# Sequence variants of an antibody Fv against a putative Se/S carrier protein

A surface that mixes charged side chains with aromatic and aliphatic ones poses a chemical problem: a binder has to displace water from both kinds, and any charge it buries needs compensation. The target here, the putative Se/S carrier protein-like domain-containing protein from Tissierellia, presents such a surface. All structures and binding outcomes below are computed predictions, not measurements.

Target sequence: MEEKYLLLTFTTVSHTMQIEKELKTLEKKFKTIPTPREVSRSCGLAILLDPIELDFIKNLKKEGKTIDYVWTFEKTEDRGNVVTQVDI

Starting Fv: VH: QVQLVQSGAEVKKPGASVKVSCKASGYTFLDHTINWMRQAPGQGLEWMGWINPEGGRTTYADKFQGRVTFTLDTSISTAYMELSRLRSDDTAVYYCARLVDTELGPPEEPIWGQGTLVTVSS VL: DVVMTQSPLSLPVTLGQPASISCRSSQSLYLVEGVNFLHWYLQKPGQSPQLLIYEASKRWSGVPDRFSGSGSGTDFTLKISRVEAEDVGVYYCMQDLQTPYTFGQGTKLEIK

Predicted structure:
Amino acid sequence: MEEKYLLLTFTTVSHTMQIEKELKTLEKKFKTIPTPREVSRSCGLAILLDPIELDFIKNLKKEGKTIDYVWTFEKTEDRGNVVTQVDI
Amino acid sequence: QVQLVQSGAEVKKPGASVKVSCKASGYTFLDHTINWMRQAPGQGLEWMGWINPEGGRTTYADKFQGRVTFTLDTSISTAYMELSRLRSDDTAVYYCARLVDTELGPPEEPIWGQGTLVTVSS
Amino acid sequence: DVVMTQSPLSLPVTLGQPASISCRSSQSLYLVEGVNFLHWYLQKPGQSPQLLIYEASKRWSGVPDRFSGSGSGTDFTLKISRVEAEDVGVYYCMQDLQTPYTFGQGTKLEIK
């Protein structure tokens, strides 16, 4: 396993953009990506973060911020993408 | 064989529009974002934006917002870039590309089109 | 916008000698452990850019092992251990952490 991410998925692009603004204001590092096909039926934009941000993201979602689901996402050379939903 | 083949060179007058095509083959068109870049003669590369064929979502660099439009024809696996209100400083080679995507799985082959020279002159 | 600054912009090198190119970003390109969203391209004369190094240090398939990348955060280096004639062209660093994606100005490598 070479790389692990926290992945946020959203109901609408407007929700994605609201969270982008929040993260930028709080000076968090993130990357906005096209939603992975492994989590289909979501809005077309998702956000990657360092997994260390999990507790911070849990708090944002608890505050009613516009995050739909939270996932752990692992990129592997031999197994492809491994996506696991975080129960929050 | 994965490739992106672009339309031929264009000569335009200031104020006109140009539409460059980018035909994909050898891979599943809907699975990968198409990026557009340009390169003025003797200058460096400039990213213009991307379009996601899944859903048709676009992101444009602020510099081009309001003048550039990315579109698709998924039935022929083709992306388009249209730039309007052309100025002489829009003279450049325009590239479409599938950039390396490393965050969502094993890295997949990056592919650049051959480039399309657009010359804007009066 | 993330500004990418390369040095040198012109790099004349004797065949068989090493070459080194620096790239500095105005913001950290680090997201997760071991991952920097910094890539190196070579544009040979008359060609489209081709990927050499991705994620700062990972060599793309088929790229000779005389090419190596290093660095993290804001400071990155591309090295060529022994320059060959086929290495002539313009080298670009590029970041894709934040839109707009941005390139360095380019470093033109020439054989002297």
């Amino acid at each position: 396993m070479e790389e692990k991410y926290l992945l946020l998925t959203f109901t609408t692009v407007s929700h994605t953009m609201q969270i982008e603004k929040e993260l930028k204001t709080l000076e968090k590092k993130f990357k906005t990506i096209p939603t992975p096909r492994e989590v289909s039926r979501s809005c077309g934009l998702a956000i990657l973060l360092d997994p260390i941000e999990l507790d911070f993201i849990k708090n944002l979602k608890k505050e009613g911020k516009t995050i739909d689901y939270v996932w752990t996402f692992e990129k592997t050379e031999d197994r492809g993408n491994v996506v696991t939903q975080v129960d929050i | 064989q994965v490739q992106l083949v672009q339309s031929g060179a264009e000569v335009k007058k200031p104020g006109a529009s140009v539409k460059v095509s980018c035909k994909a083959s050898g891979y599943t068109f809907l699975d990968h974002t198409i990026n557009w870049m340009r390169q003025a003669p003797g200058q460096g590369l400039e990213w213009m934006g991307w379009i996601n064929p899944e859903g048709g979502r676009t992101t444009y660099a602020d510099k081009f917002q309001g003048r550039v439009t990315f579109t698709l024809d998924t039935s022929i696996s083709t992306a388009y870039m249209e730039l309007s209100r052309l100025r002489s400083d829009d003279t450049a080679v325009y590239y479409c590309a599938r950039l390396v995507d490393t965050e969502l799985g094993p890295p997949e082959e990056p592919i650049w089109g051959q480039g399309t020279l657009v010359t804007v002159s009066s | 916008d993330v500004v990418m600054t390369q040095s040198p912009l012109s790099l004349p090198v004797t065949l068989g000698q090493p070459a080194s190119i620096s790239c500095r970003s105005s913001q950290s390109l680090y997201l997760v452990e071991g991952v920097n969203f910094l890539h190196w391209y070579l544009q040979k004369p008359g060609q489209s850019p081709q990927l050499l190094i991705y994620e700062a240090s990972k060599r793309w398939s088929g790229v000779p092992d005389r090419f190596s990348g290093s660095g993290s955060g804001t400071d990155f280096t591309l090295k060529i251990s022994r320059v060959e004639a086929e290495d002539v062209g313009v080298y670009y660093c590029m970041q894709d952490l934040q839109t707009p994606y941005t390139f360095g100005q380019g470093t033109k490598l020439e054989i002297k």

Binder residues are labelled HC (heavy chain) or LC (light chain), and residues without either label belong to the target. Numbering is sequential along each chain and follows no antibody scheme.

In the starting model, HC Trp50 rests on Pro34 and Leu45, while CDR-H3 spans Lys31, Ile33, Pro36, Leu48 and Phe73 and makes backbone hydrogen bonds to Lys75 and Asn81. The light chain meets Glu3, Tyr5, Asp50, Lys75 and the stretch from Lys29 to Lys31. Each variant is compared with the parent, meaning the best design up to that point.

(1) It is through HC E103I that the binder is first modified, and its predicted affinity rises sharply. In CDR-H3, the glutamate lies against Lys31, Ile33 and Leu48. Isoleucine keeps these contacts and adds the rings of Tyr5 and Phe73, suggesting that this largely hydrophobic patch prefers a branched hydrocarbon to a carboxylate. Elsewhere, HC Glu54 gains a salt bridge with Arg37, HC Leu104 reaches Pro34, and LC Thr99 forms a backbone hydrogen bond to Lys24. This variant becomes the parent.

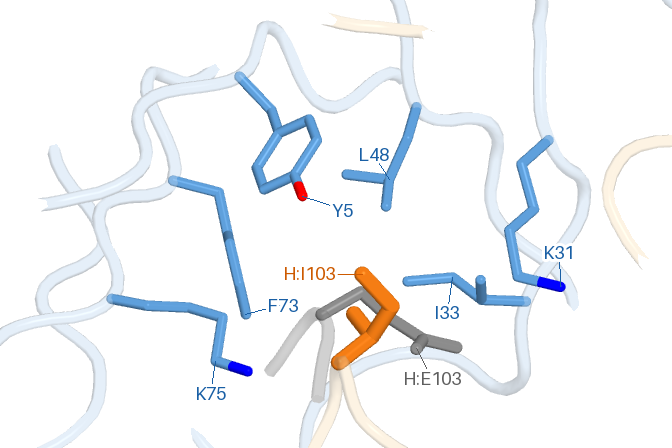
HC E103I with Tyr5, Lys31, Ile33, Leu48 and Phe73, showing the old side chain in gray, the new one in orange and target residues in blue. Each close-up shows one of several predicted models, with close polar atoms joined by dashes; the text counts only contacts that most of the models share.

(2) In the event of LC Y30L, affinity will probably increase. The CDR-L1 tyrosine only grazes Lys29, whereas the leucine makes a backbone hydrogen bond to it, although LC Leu31 loses contact with Leu48 and Leu49. A leucine side chain cannot hydrogen-bond, so the benefit may come from how the loop settles. The mutation is carried forward.

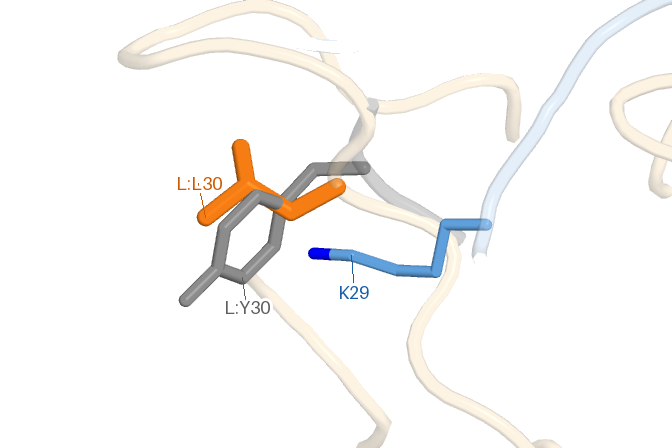
LC Y30L beside Lys29.

(3) If HC G55N is engineered into the parent, the target is expected to find it an essentially unchanged partner. The CDR-H2 glycine has no stable contact, and asparagine merely brushes Gly44. A new hydrogen bond from HC Arg57 to the Cys43 backbone brings no evident benefit, and the parent stands.

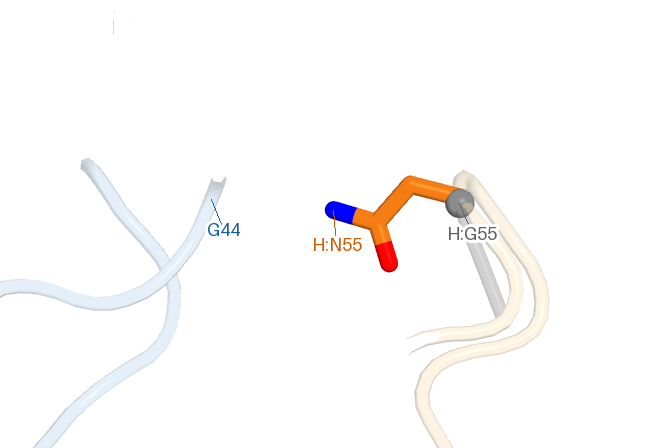
HC G55N beside Gly44.

(4) With LC L97Q as the modification, predicted affinity falls sharply. The CDR-L3 leucine lightly touches Phe30, Lys31 and Thr32, while glutamine presses on Phe30 and hydrogen-bonds to the backbones of Phe30 and Thr32. CDR-L1 contacts also shift: LC Leu30 trades its hydrogen bond to Lys29 for packing, LC Leu31 leaves Lys29 for Leu48 and Leu49, and LC Val35 loses Glu3. This rearrangement may cost more than the new bonds return. Leucine is retained.

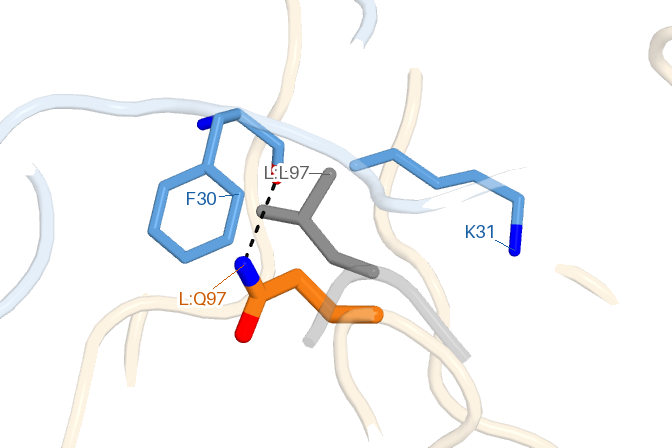
LC L97Q with Phe30 and Lys31.

(5) In the event of LC D96E, affinity will probably stay put. Both CDR-L3 residues make a backbone hydrogen bond to Lys31, and glutamate adds a salt bridge to it. The costs of shedding water and ordering a longer side chain may cancel that attraction. The mutation is not adopted.

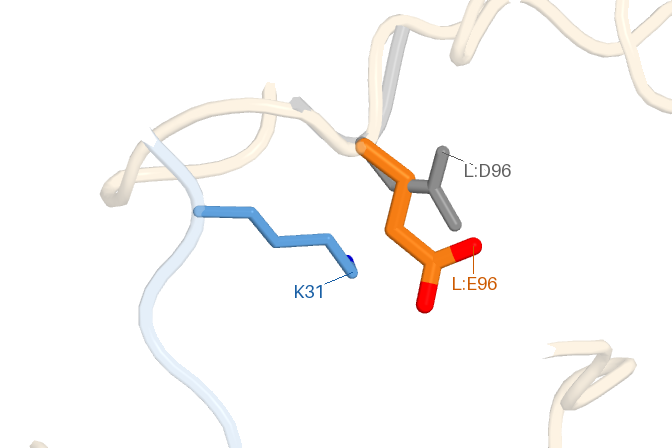
LC D96E beside Lys31.

(6) If HC T102W is introduced, the target is predicted to find the binder a looser partner. The backbone hydrogen bond to Lys75 persists, but the indole gains no contact, and HC Trp50 loses Pro34. The added bulk in CDR-H3 may disturb the fit without contributing to it. Threonine stays.

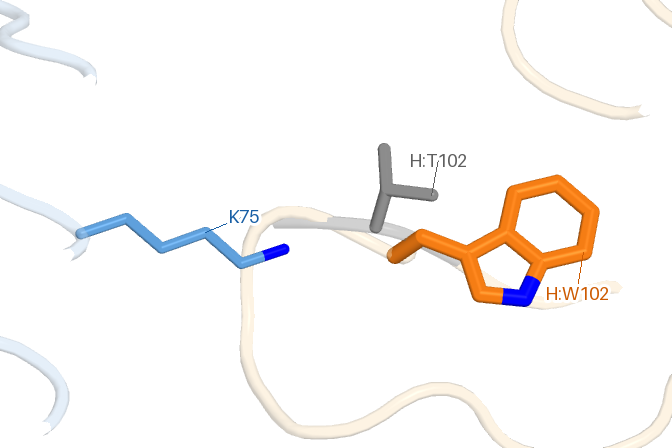
HC T102W beside Lys75.

(7) The binder is next modified through HC W50Y, and its computed affinity holds steady. Tryptophan in CDR-H2 sits against Pro34 and Leu45, whereas tyrosine only skims Thr32 and Leu45. The fuller packing of the indole therefore seems dispensable, though the parent is kept.

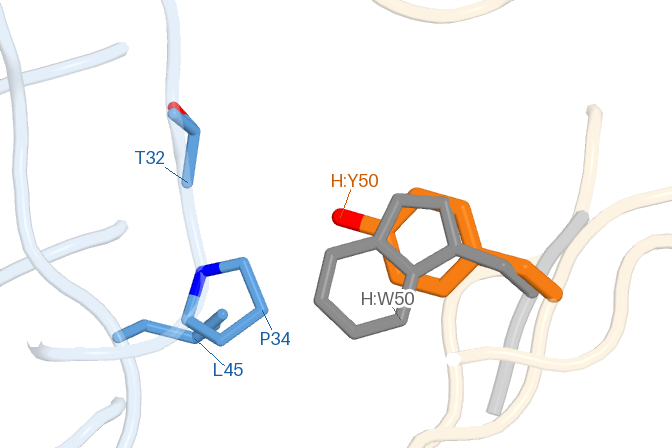
HC W50Y with Thr32, Pro34 and Leu45.

(8) Given HC D31Q, affinity will probably remain where it is. The CDR-H1 aspartate forms a salt bridge with Arg37, and glutamine has no lasting contact. The ion pair apparently contributes little, perhaps because water solvates both charges about as well. The parent is unchanged.

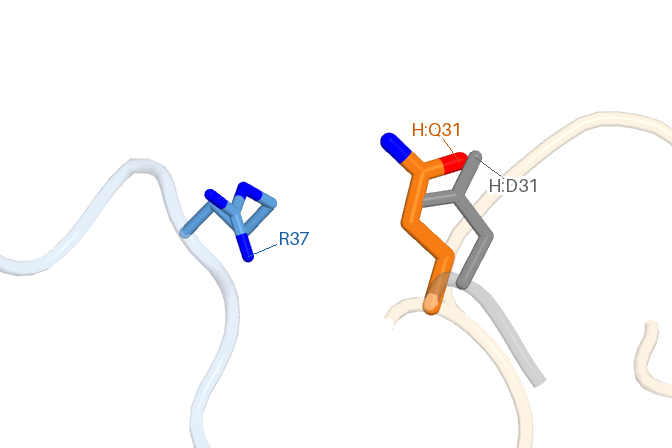
HC D31Q with Arg37.

(9) If HC I103Q is built in, the target is expected to find the binder a far looser partner. The parent's isoleucine contacts Tyr5, Leu48 and Phe73, but glutamine keeps only Leu48, and LC Gln98 also loses Phe30. Since glutamate and glutamine both fare poorly here, the patch appears to need nonpolar packing, beyond the mere absence of charge. Isoleucine is retained.

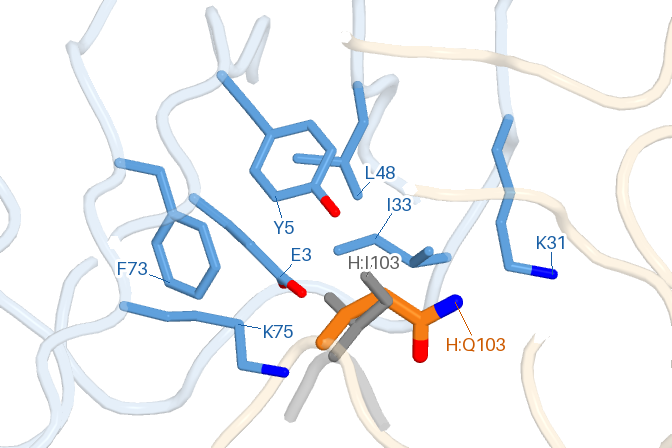
HC I103Q amid target residues including Tyr5, Leu48 and Phe73.

(10) It is through LC F37L that the parent is altered, and its modelled affinity drops steeply. Either CDR-L1 side chain lies against Lys31, which LC Leu31 now also reaches. However, HC Trp50 loses Pro34, HC Ile103 loses Phe73, and LC Leu30 loses its hydrogen bond to Lys29. The aromatic ring may help position loops of both chains, and it is kept.

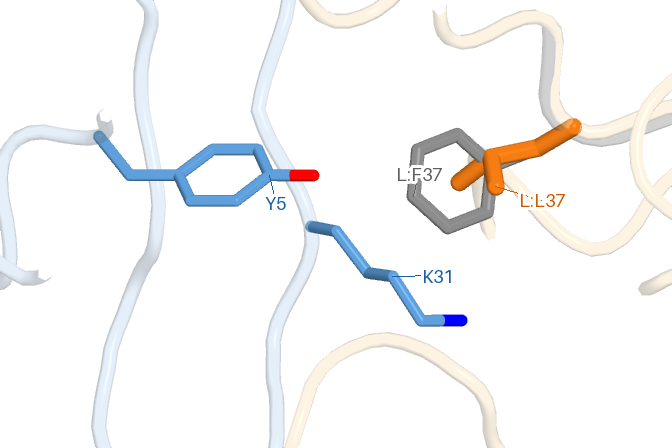
LC F37L with Tyr5 and Lys31.

(11) In the event of LC V35M, affinity will probably stay level. Methionine rests on Glu3 as valine does, so its extra length seems to offer little. HC Arg57 gains a hydrogen bond to the Cys43 backbone and LC Leu31 reaches Leu49, without evident effect. The parent stands.

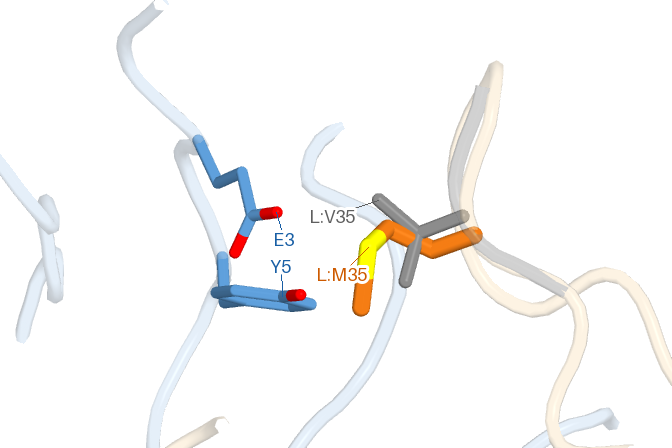
LC V35M with Glu3 and Tyr5.

(12) If LC L97E is engineered in, the target is predicted to find much the same partner. Like leucine, glutamate makes only glancing contact with Phe30, Lys31 and Thr32, and it also brushes Lys29, while HC Trp50 loses Pro34. This tolerance suggests that polarity alone does not explain the glutamine result in variant 4. Leucine stays.

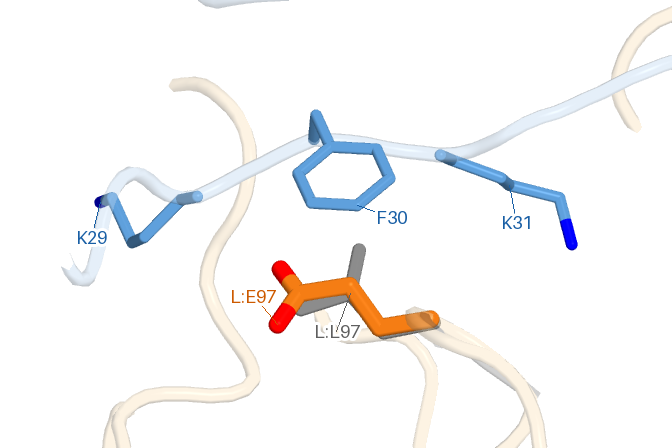
LC L97E with Lys29, Phe30 and Lys31.

(13) With HC E54D as the modification, predicted affinity holds steady. Neither acid keeps a stable target contact here, despite the salt bridge to Arg37 seen in variant 1, so shortening this CDR-H2 side chain probably removes little. The mutation is not carried forward.

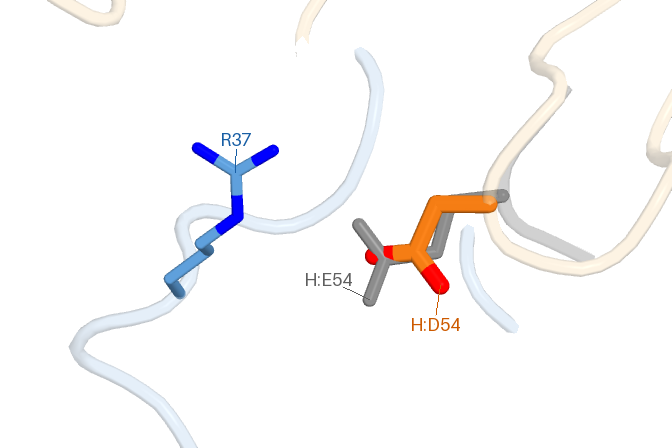
HC E54D with Arg37.

(14) Given HC P106E, affinity will probably stay put. Neither proline nor glutamate engages the target consistently, and CDR-H3 apparently tolerates losing the backbone restraint of this proline. The parent is kept.

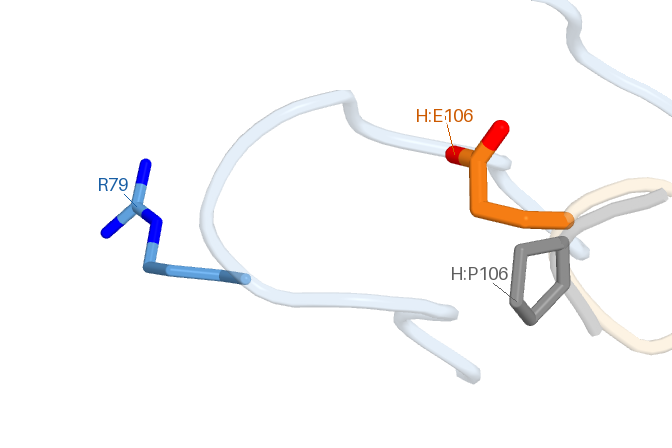
HC P106E with Arg79.

(15) If LC V32E is introduced, the target is expected to find the binder a looser partner. The CDR-L1 valine touches Tyr5 and Asp50, but glutamate keeps only Tyr5, and LC Leu31 exchanges Phe30 for Leu49. Repulsion between the new carboxylate and Asp50 is a plausible cause. Valine is retained.

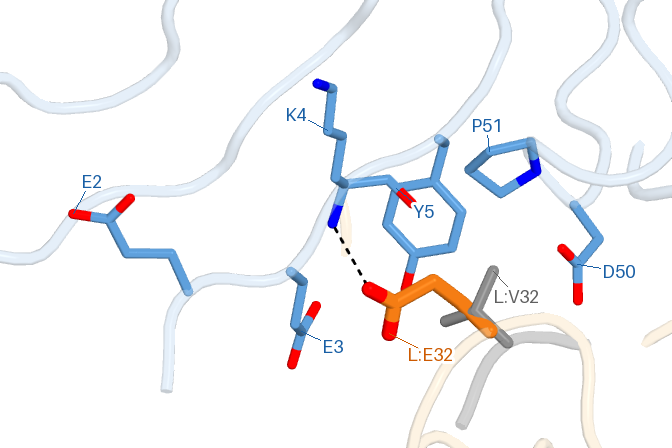
LC V32E amid target residues including Glu3, Tyr5 and Asp50.

(16) The binder is modified through LC Q98H, and its computed affinity falls. Histidine preserves the glutamine's packing against Phe30 and adds a hydrogen bond to that residue's backbone, while LC Leu97 settles onto Lys31. These added CDR-L3 contacts do not explain the decline. Glutamine stays.

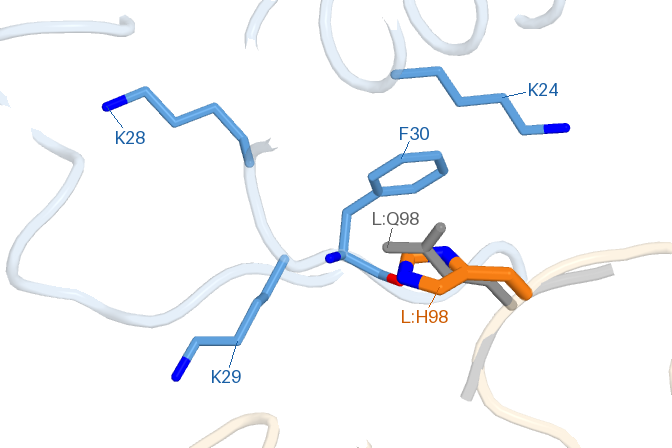
LC Q98H with Lys24, Lys28, Lys29 and Phe30.

(17) In the event of HC R57I, affinity will probably increase. The CDR-H2 arginine packs only against Val13, whereas isoleucine covers Val13, Gly44 and Leu45. A compact hydrophobic side chain likely suits this uncharged patch better than a long, flexible cation. This variant becomes the parent.

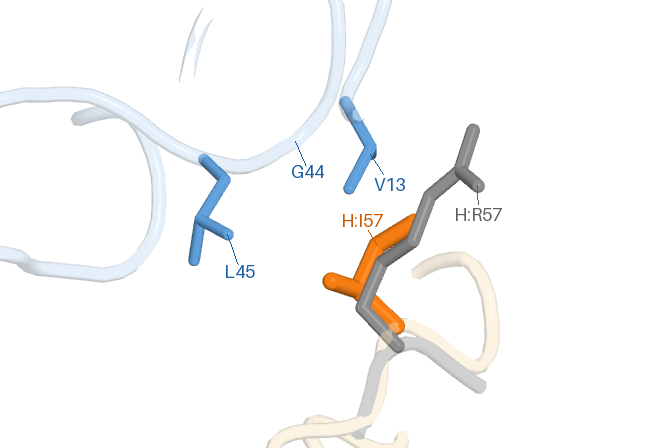
HC R57I with Val13, Gly44 and Leu45.

(18) If HC T33I is engineered into this parent, the target is predicted to find it a comparable partner. Isoleucine turns the CDR-H1 threonine's marginal contact with Pro34 into closer packing, but the gain is apparently too small to matter. Threonine is retained.

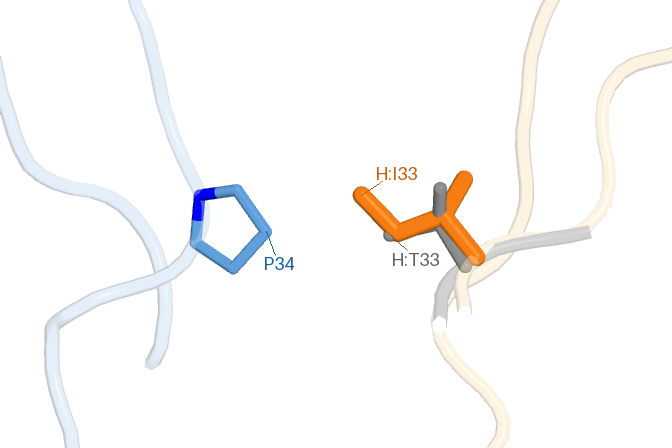
HC T33I beside Pro34.

The best design overall combines HC E103I, LC Y30L and HC R57I. It is predicted to bind far better than the starting Fv, and its interface is modelled with confidence.

Final Fv: VH: QVQLVQSGAEVKKPGASVKVSCKASGYTFLDHTINWMRQAPGQGLEWMGWINPEGGITTYADKFQGRVTFTLDTSISTAYMELSRLRSDDTAVYYCARLVDTILGPPEEPIWGQGTLVTVSS VL: DVVMTQSPLSLPVTLGQPASISCRSSQSLLLVEGVNFLHWYLQKPGQSPQLLIYEASKRWSGVPDRFSGSGSGTDFTLKISRVEAEDVGVYYCMQDLQTPYTFGQGTKLEIK

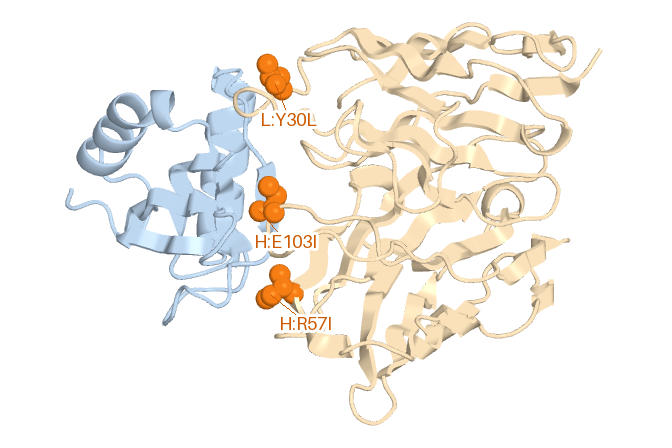
The whole final complex, with the target in pale blue, the binder in pale orange and the side chains that differ from the start as orange spheres.

Against this target, the predictions favor branched hydrophobic side chains on two patches: HC Ile103 against Tyr5, Leu48 and Phe73, where the effect is large, and HC Ile57 against Val13, Gly44 and Leu45. In the light chain they favor aromatic LC Phe37 at Lys31, small nonpolar LC Val32 at Tyr5 and Asp50, LC Leu30 with its backbone bond to Lys29, and LC Gln98 at Phe30. Backbone hydrogen bonds from HC Thr102, HC Leu104, LC Asp96 and LC Thr99 complete the modelled arrangement.

The predictions argue against glutamate or glutamine at HC 103, a bulky ring at HC 102, an acid at LC 32, leucine at LC 37, glutamine at LC 97 and histidine at LC 98. The substitutions tried at HC 31, 33, 50, 54, 55 and 106 and at LC 35 and 96 make little difference. Despite the many charges at this site, an extra salt bridge or hydrogen bond does not reliably raise predicted affinity, and the models favor covering the two nonpolar patches while preserving the fit of the surrounding loops.